# Nanobody substitutions against an ArsR-type helix-turn-helix protein

The nanobody covered a mostly helical surface of its target, an HTH arsR-type domain-containing protein from Pseudomonadota. The site ran from the end of an early helix and the following loop, across a strand, to an acidic stretch of the C-terminal helix. All structures and effects described here came from computation, and none was measured experimentally.

Target sequence: MLKAMANPQRLRVLCLLIEREMSVGEINALVPLSQSALSQHLAVLREKGLVNTRREAQAVFYSVADGTVHDVIEALHRNLCVPGTA

Starting nanobody: QVQLQESGGGLVQAGGSLRLSCTTSGRTSIMYVLSWFRQAPGEEREFVGAIYLIAGHSDYADSVKGRFTISRDNAKNTFYLQMNSLKTEDTAVYYCAARDIFARGYSESDLYWGQGTQVTVSS

Predicted starting complex, target first:
């Protein structure tokens, strides 16, 4: 679980999903990743139970799985997710 | 815990401008998703706009896009709604709302809310 969150790109995706649910297209518009790289990162997050999915019509939306991600980010630092806080 | 307070409402003539402020107090941690809503008499509360601090992105209702701008002052726990080219249809009670990391859901019930400030646009 922590190894999946230690990747900077996966952590960025989790942080974005704290703000709202997003489709793959919406996430991809916000991260500098190829579609295939993003799909691989999302697959890791799903396998580790860190994100949930739901279908709405023809789209799949991702959300943070309740509890664990919130607890880790809260324990580490609330500014971890906000860009430009250096 | 967190409390939000709007200010800056009032009466303004159509075509005019007004700036609303929302000040947070209590826990002063960084709030995510800084937003504004409004409710006209006899209508449901509607989304006006939000800034998503993590994404670095803003979103606005079509009815206000290009006229309203949300901004924040990192040093003062305050964010703003700048309203330009006001129309009589913008008359409403305006609410600020914000989300922090402790929110576990994605609905409006998971936001902290202010009490509202009246904006009246006269012709």
């Amino acid at each position: 679980m922590l190894k999946a969150m230690a990747n900077p790109q996966r952590l960025r995706v989790l942080c974005l999903l704290i703000e709202r649910e997003m489709s793959v297209g919406e996430i991809n518009a916000l991260v500098p990743l190829s579609q295939s790289a993003l799909s691989q990162h999302l697959a890791v997050l799903r396998e580790k139970g860190l994100v949930n999915t739901r279908r709405e019509a023809q789209a799949v939306f991702y959300s943070v799985a309740d509890g664990t991600v919130h607890d880790v980010i809260e324990a580490l630092h609330r500014n971890l997710c906000v860009p430009g806080t250096a | 815990q967190v409390q939000l307070q709007e200010s800056g409402g009032g009466l303004v003539q159509a075509g005019g401008s007004l700036r609303l402020s929302c000040t947070t107090s209590g826990r002063t941690s960084i709030m995510y998703v800084l937003s504004w809503f409004r409710q006209a008499p006899g209508e449901e509360r509607e989304f006006v706009g939000a800034i998503y601090l993590i994404a670095g992105h803003s979103d606005y209702a079509d009815s206000v896009k290009g006229r309203f701008t949300i901004s924040r002052d990192n040093a003062k726990n305050t964010f703003y709604l700048q309203m330009n080219s006001l129309k009589t249809e913008d008359t409403a009670v305006y609410y600020c709302a914000a989300r922090d990391i402790f929110a576990r859901g994605y609905s409006e019930s998971d936001l902290y809310w202010g009490q509202g400030t009246q904006v009246t646009v006269s012709s």

Residues were numbered sequentially along each chain, without an antibody numbering scheme. At the start, the backbone of binder Leu53, Ile54 and Ala55 in CDR2 hydrogen-bonded to target Glu19, while CDR3 reached from that region to target Asp66 and Asp71. Each trial made one substitution in the template, meaning the best nanobody so far, and was compared with it.

## CDR2 and CDR3 against the helices

In trial 1, Ile54→Val in CDR2 was predicted to weaken binding greatly. The isoleucine had nestled among target Cys15, Leu16, Glu19 and Cys81, with its backbone bonded to target Arg12 and Glu19. The variant could not be placed reliably, suggesting that valine, one carbon smaller, underfilled this largely nonpolar patch.

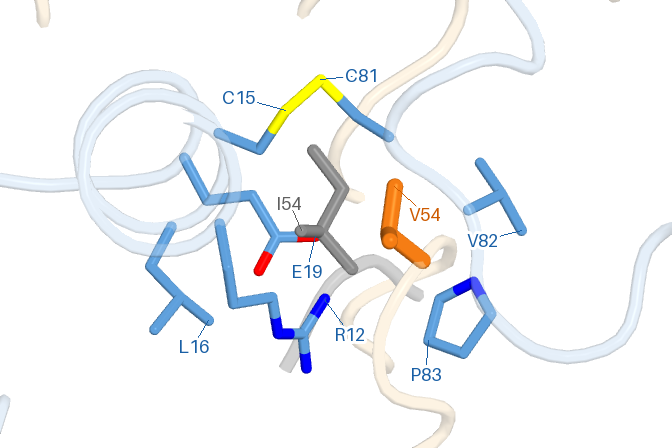
Ile54→Val overlaid on the template pose near target Cys15, Leu16 and Glu19, with the old side chain gray, the new one orange and target residues blue. Throughout, dashed lines are the polar contacts of just the one model drawn; the text follows the consensus of the predictions, so the two can differ.

Trial 2, Phe102→Asp in CDR3, gave a large predicted loss. The ring had rested against target Glu74, and no dependable arrangement emerged without it. Aspartate probably both removed packing surface and brought a negative charge too close to that glutamate.

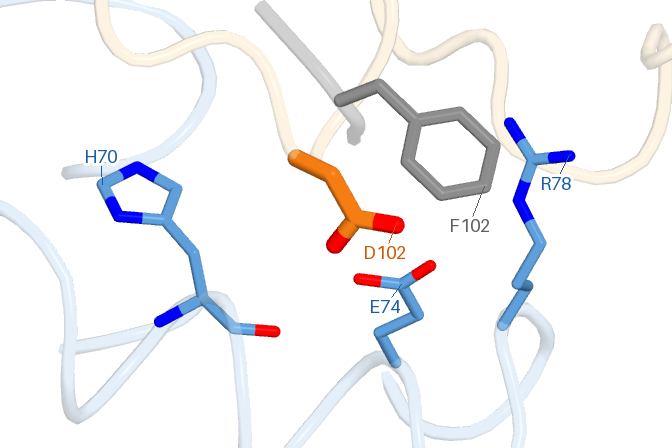
Phe102→Asp overlaid on the template pose beside target His70, Glu74 and Arg78.

With Leu53→Lys in CDR2, trial 3, the modelled interaction became much weaker. Leucine had bonded to target Glu19 through its backbone, which lysine could also supply, yet the variant's placement was uncertain. The contacts did not explain this result.

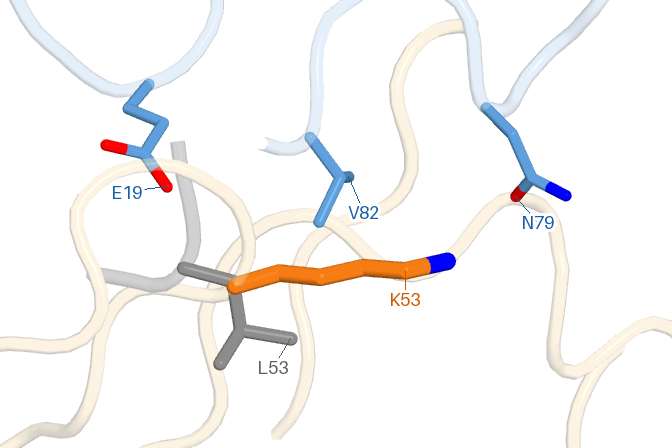
Leu53→Lys overlaid on the template pose near target Glu19, Asn79 and Val82.

## Around the C-terminal helix

Trial 4, Ile30→Tyr in CDR1, was predicted to strengthen binding, and the variant became the template. Isoleucine had lain against target Asn79, whereas tyrosine only grazed target Glu74. A ring with a polar tip may have suited this polar surface, but so faint a contact did not account for the gain.

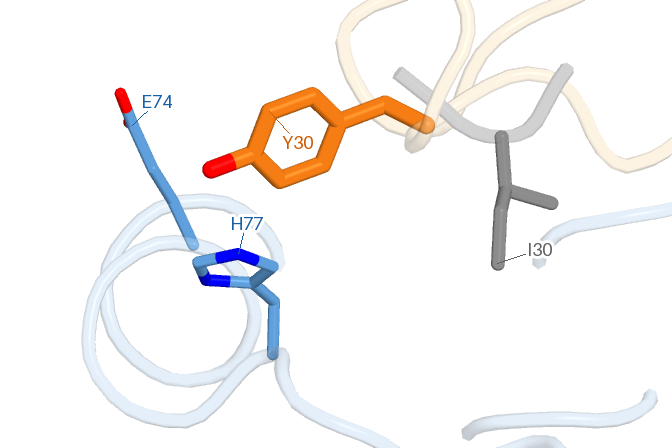
Ile30→Tyr near target Glu74 and His77, with the old binder overlaid on the new pose.

In trial 5, Arg104→Phe in CDR3 was predicted to destabilize the complex severely. Arginine lay against target Gly67 in this template, although it had formed salt bridges with target Asp66 and Asp71 in the starting model. The variant found no convincing fit, perhaps because an uncharged ring could not complement the acidic surroundings.

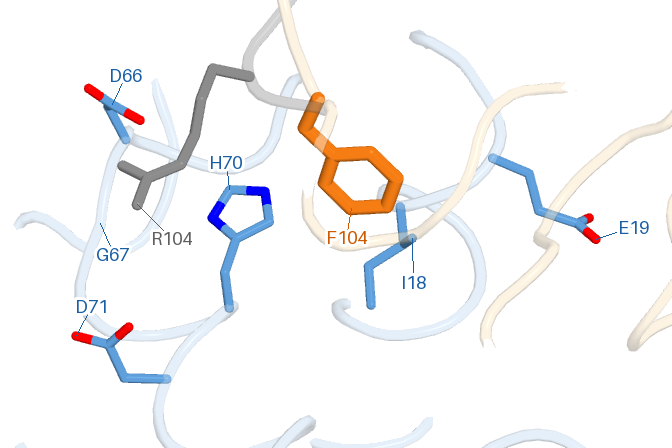
Arg104→Phe overlaid on the template pose near target Asp66, Gly67 and Asp71.

## Around target Glu19 and Arg20

His57→Thr in CDR2 brought a predicted gain in trial 6 and was carried forward. Histidine had only brushed target Arg20, and threonine made similarly light contact with target Arg20 and Leu30. Elsewhere, binder Ile101 gained contact with target Cys81, so the smaller side chain may have helped indirectly by letting the loops settle.

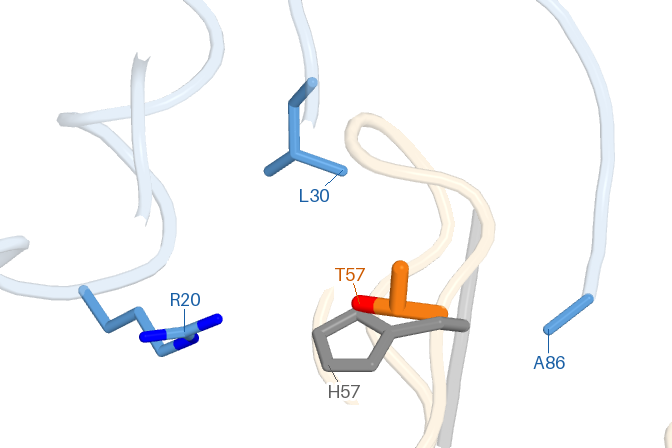
His57→Thr beside target Arg20 and Leu30.

Trial 7, Tyr52→His in CDR2, made the modelled interaction far weaker. Tyrosine had lain along target Glu19 and Arg20, where the helix gave way to a loop. The variant had no reliable binding position, possibly because the smaller ring covered this junction poorly.

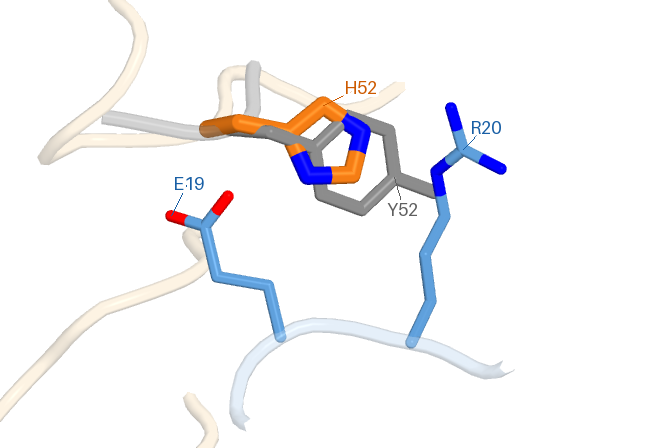
Tyr52→His overlaid on the template pose at target Glu19 and Arg20.

In trial 8, Tyr32→Val in CDR1 was predicted to stabilize the complex, and it joined Tyr30 and Thr57 in the template. The residue's contact moved from target Val82 to Glu19. Binder Phe102 also gained target His77, while binder Tyr30 lost a contact with target Arg78. The compact valine may have allowed closer seating against the early helix.

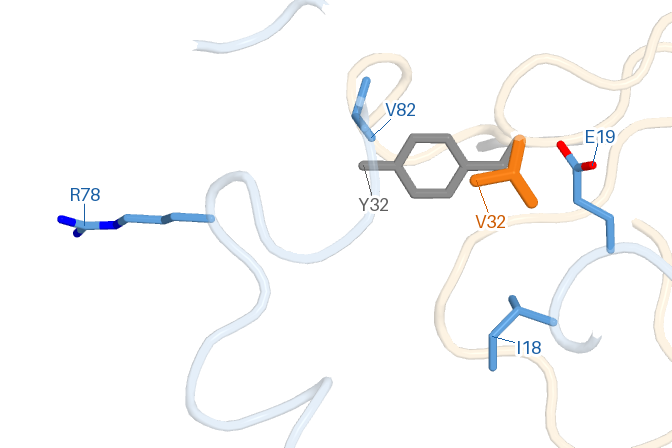
Tyr32→Val among target Ile18, Glu19, Arg78 and Val82.

## CDR3 from target Ile18 to the acidic patch

Trial 9, Tyr106→Trp in CDR3, was predicted to weaken binding. The tyrosine had hydrogen-bonded to the backbone of target Leu17 and Val64. Tryptophan kept contact with target Arg20, Glu21 and Ser63 but lacked those bonds, and binder Ile101 came away from target Ile73 and Cys81. New hydrogen bonds from binder Ala103 and Arg104 to target His70 apparently did not compensate.

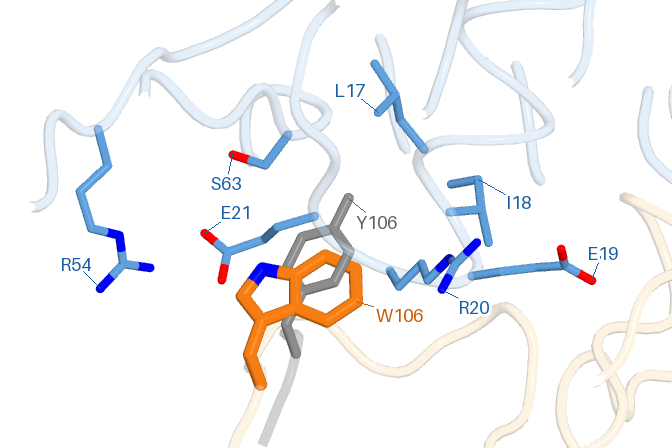
Tyr106→Trp beside target Leu17, Arg20, Glu21 and Ser63.

Arg99→Lys in CDR3 left predicted binding essentially unchanged in trial 10, and the template kept arginine. Lysine preserved the hydrogen bond to the backbone of target Ile18 but lost the packing against target Glu19, while binder Tyr30 regained target Arg78. Either long, positively charged donor seemed able to serve here.

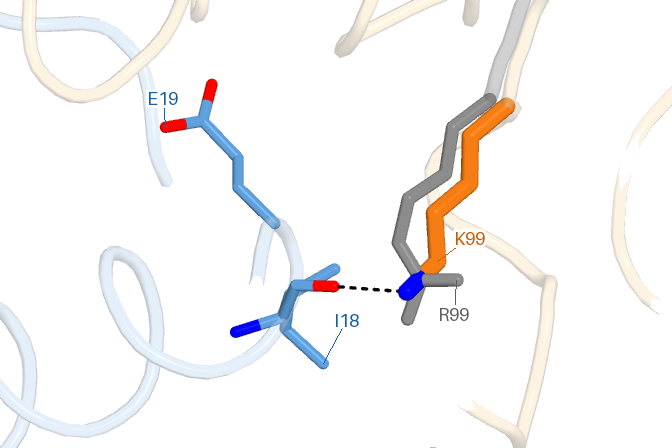
Arg99→Lys at target Ile18 and Glu19.

In trial 11, Arg99→Trp produced a large predicted loss. Arginine had engaged target Ile18 and Glu19, whereas the variant yielded no trustworthy complex. The rigid, bulky indole probably could not present a donor to the target backbone as arginine and lysine had.

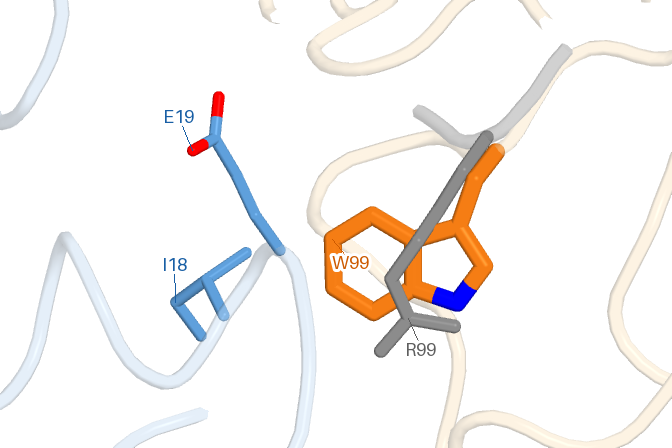
Arg99→Trp overlaid on the template pose at target Ile18 and Glu19.

Trial 12, Arg104→Gln, was predicted to weaken binding sharply. In this template, arginine formed salt bridges with target Asp66, Asp71 and Glu74 and leaned on target His70. The variant could not be positioned with confidence. Glutamine can hydrogen-bond but is shorter and neutral, which suggested that polarity alone was insufficient.

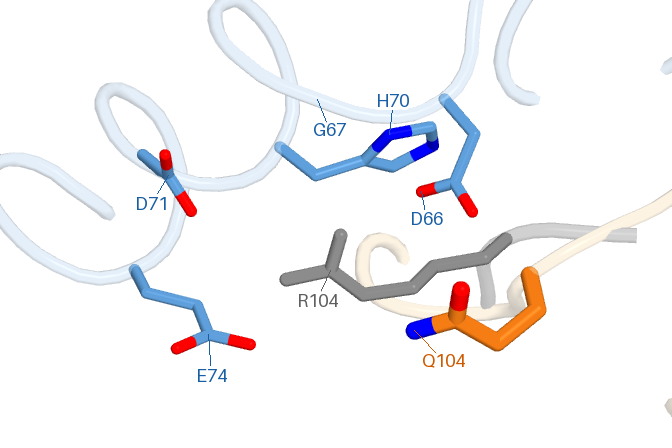
Arg104→Gln overlaid on the template pose among target Asp66, His70, Asp71 and Glu74.

## The helix–loop junction and the acidic patch

With Tyr52→Phe in trial 13, the modelled interaction became much weaker. The nanobody shifted, and the ring left target Glu19 and Arg20 for Val82. Binder Tyr30, Ile54 and Ile101 lost contact with target His77, Leu16 and Cys81, respectively. Taken with the histidine variant, this suggested that the whole phenol group suited the charged junction, although no hydrogen bond from its hydroxyl was seen.

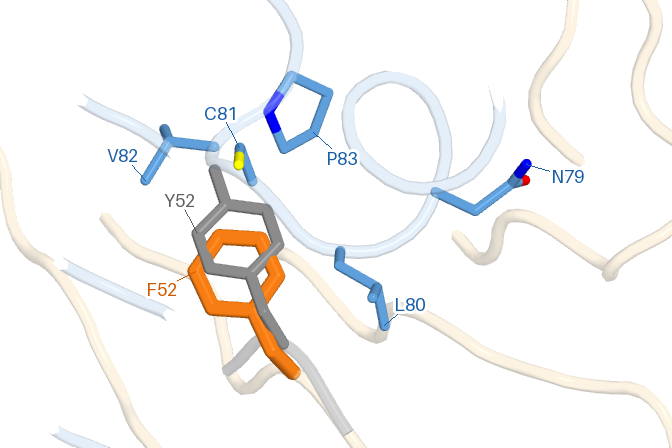
Tyr52→Phe near target Asn79, Cys81 and Val82, with the old binder overlaid on the new pose.

In trial 14, Arg104→Leu was predicted to destabilize the complex greatly. No credible arrangement replaced the salt-bridged one. Leucine offered a hydrocarbon surface like the stem of arginine, but presumably left the target's carboxylates without a partner.

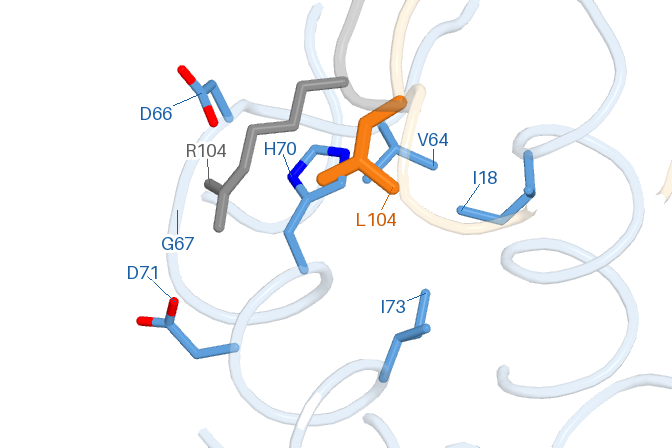
Arg104→Leu overlaid on the template pose near target Asp66, His70 and Asp71.

Trial 15, Arg104→Ala, gave a severe predicted loss. Alanine removed both the charge and the reach toward target His70, and the binding position became uncertain. Because even a small residue fared badly, crowding seemed a less likely cause of the losses here than the missing charged group.

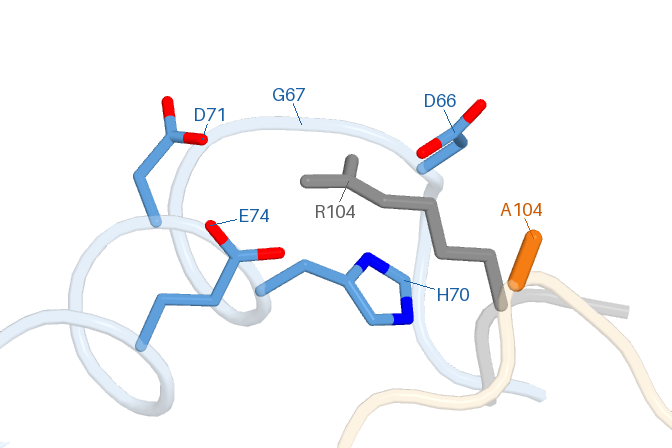
Arg104→Ala overlaid on the template pose near target Asp66, Asp71 and Glu74.

Val33→Arg in CDR1 weakened the modelled interaction in trial 16. Valine's packing against target Glu19 gave way to a hydrogen bond with that residue's backbone, and binder Ala55 gained target Leu30. No salt bridge formed, so the new contacts may not have repaid the cost of confining a long, charged side chain.

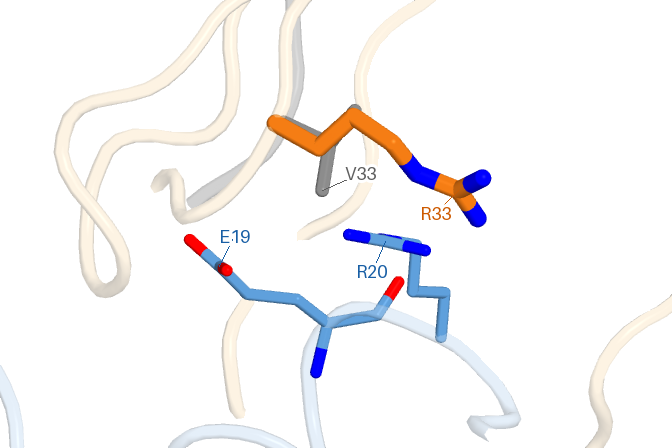
Val33→Arg beside target Glu19 and Arg20.

In trial 17, Arg99→Met was predicted to weaken binding greatly. Methionine is long and flexible, but its side chain cannot donate the hydrogen bond that arginine and lysine had made to target Ile18. The variant had no dependable placement, consistent with that bond being important.

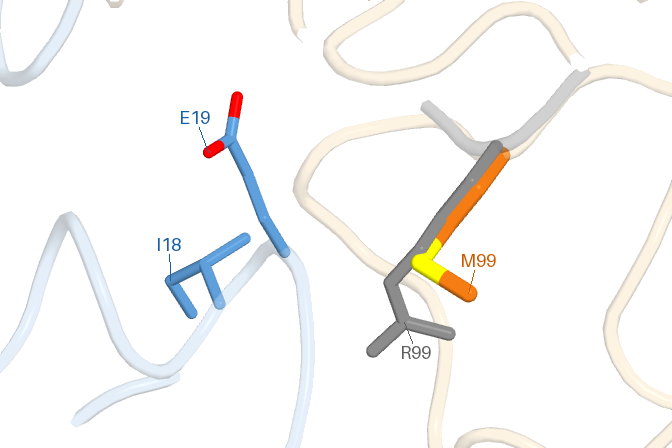
Arg99→Met overlaid on the template pose at target Ile18 and Glu19.

## The whole interface

The best design of the series was the template from trial 8, carrying Ile30→Tyr, His57→Thr and Tyr32→Val. Its predicted binding was far stronger than that of the start. In its confidently modelled interface, binder Tyr30 hydrogen-bonded to target His77, and binder Val32 rested against target Glu19.

Final nanobody: QVQLQESGGGLVQAGGSLRLSCTTSGRTSYMVVLSWFRQAPGEEREFVGAIYLIAGTSDYADSVKGRFTISRDNAKNTFYLQMNSLKTEDTAVYYCAARDIFARGYSESDLYWGQGTQVTVSS

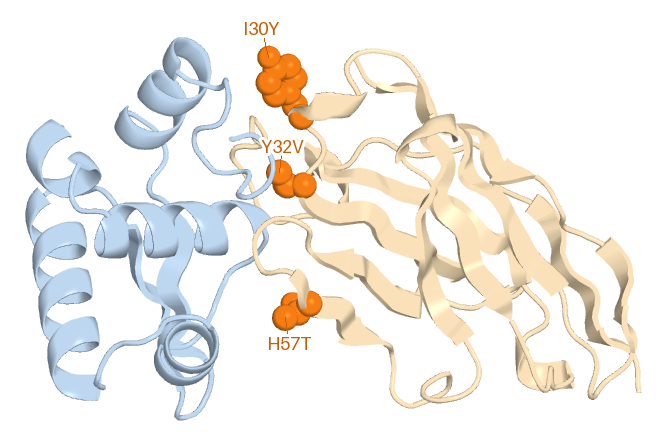
The final complex, with the target pale blue, the binder pale orange and side chains that differ from the start as orange spheres.

The predictions favored a binder that surrounded target Glu19 with CDR2 backbone hydrogen bonds, compact valines at positions 32 and 33, and tyrosine at 52. Isoleucine at binder position 54 suited the neighboring nonpolar patch. In CDR3, they favored a long, positive donor at 99 and tyrosine at 106 for the target backbone, arginine at 104 for the acidic patch, and phenylalanine at 102, beside the untested Ile101, for the C-terminal helix. Binder Tyr30, Leu53 and Thr57 were also preferred, for less clear reasons.

The changes to avoid, by these predictions, were neutral residues at binder positions 99 and 104, a shorter side chain at 54, other rings in place of tyrosine at 52 and 106, and charges like those tried at 33, 53 and 102.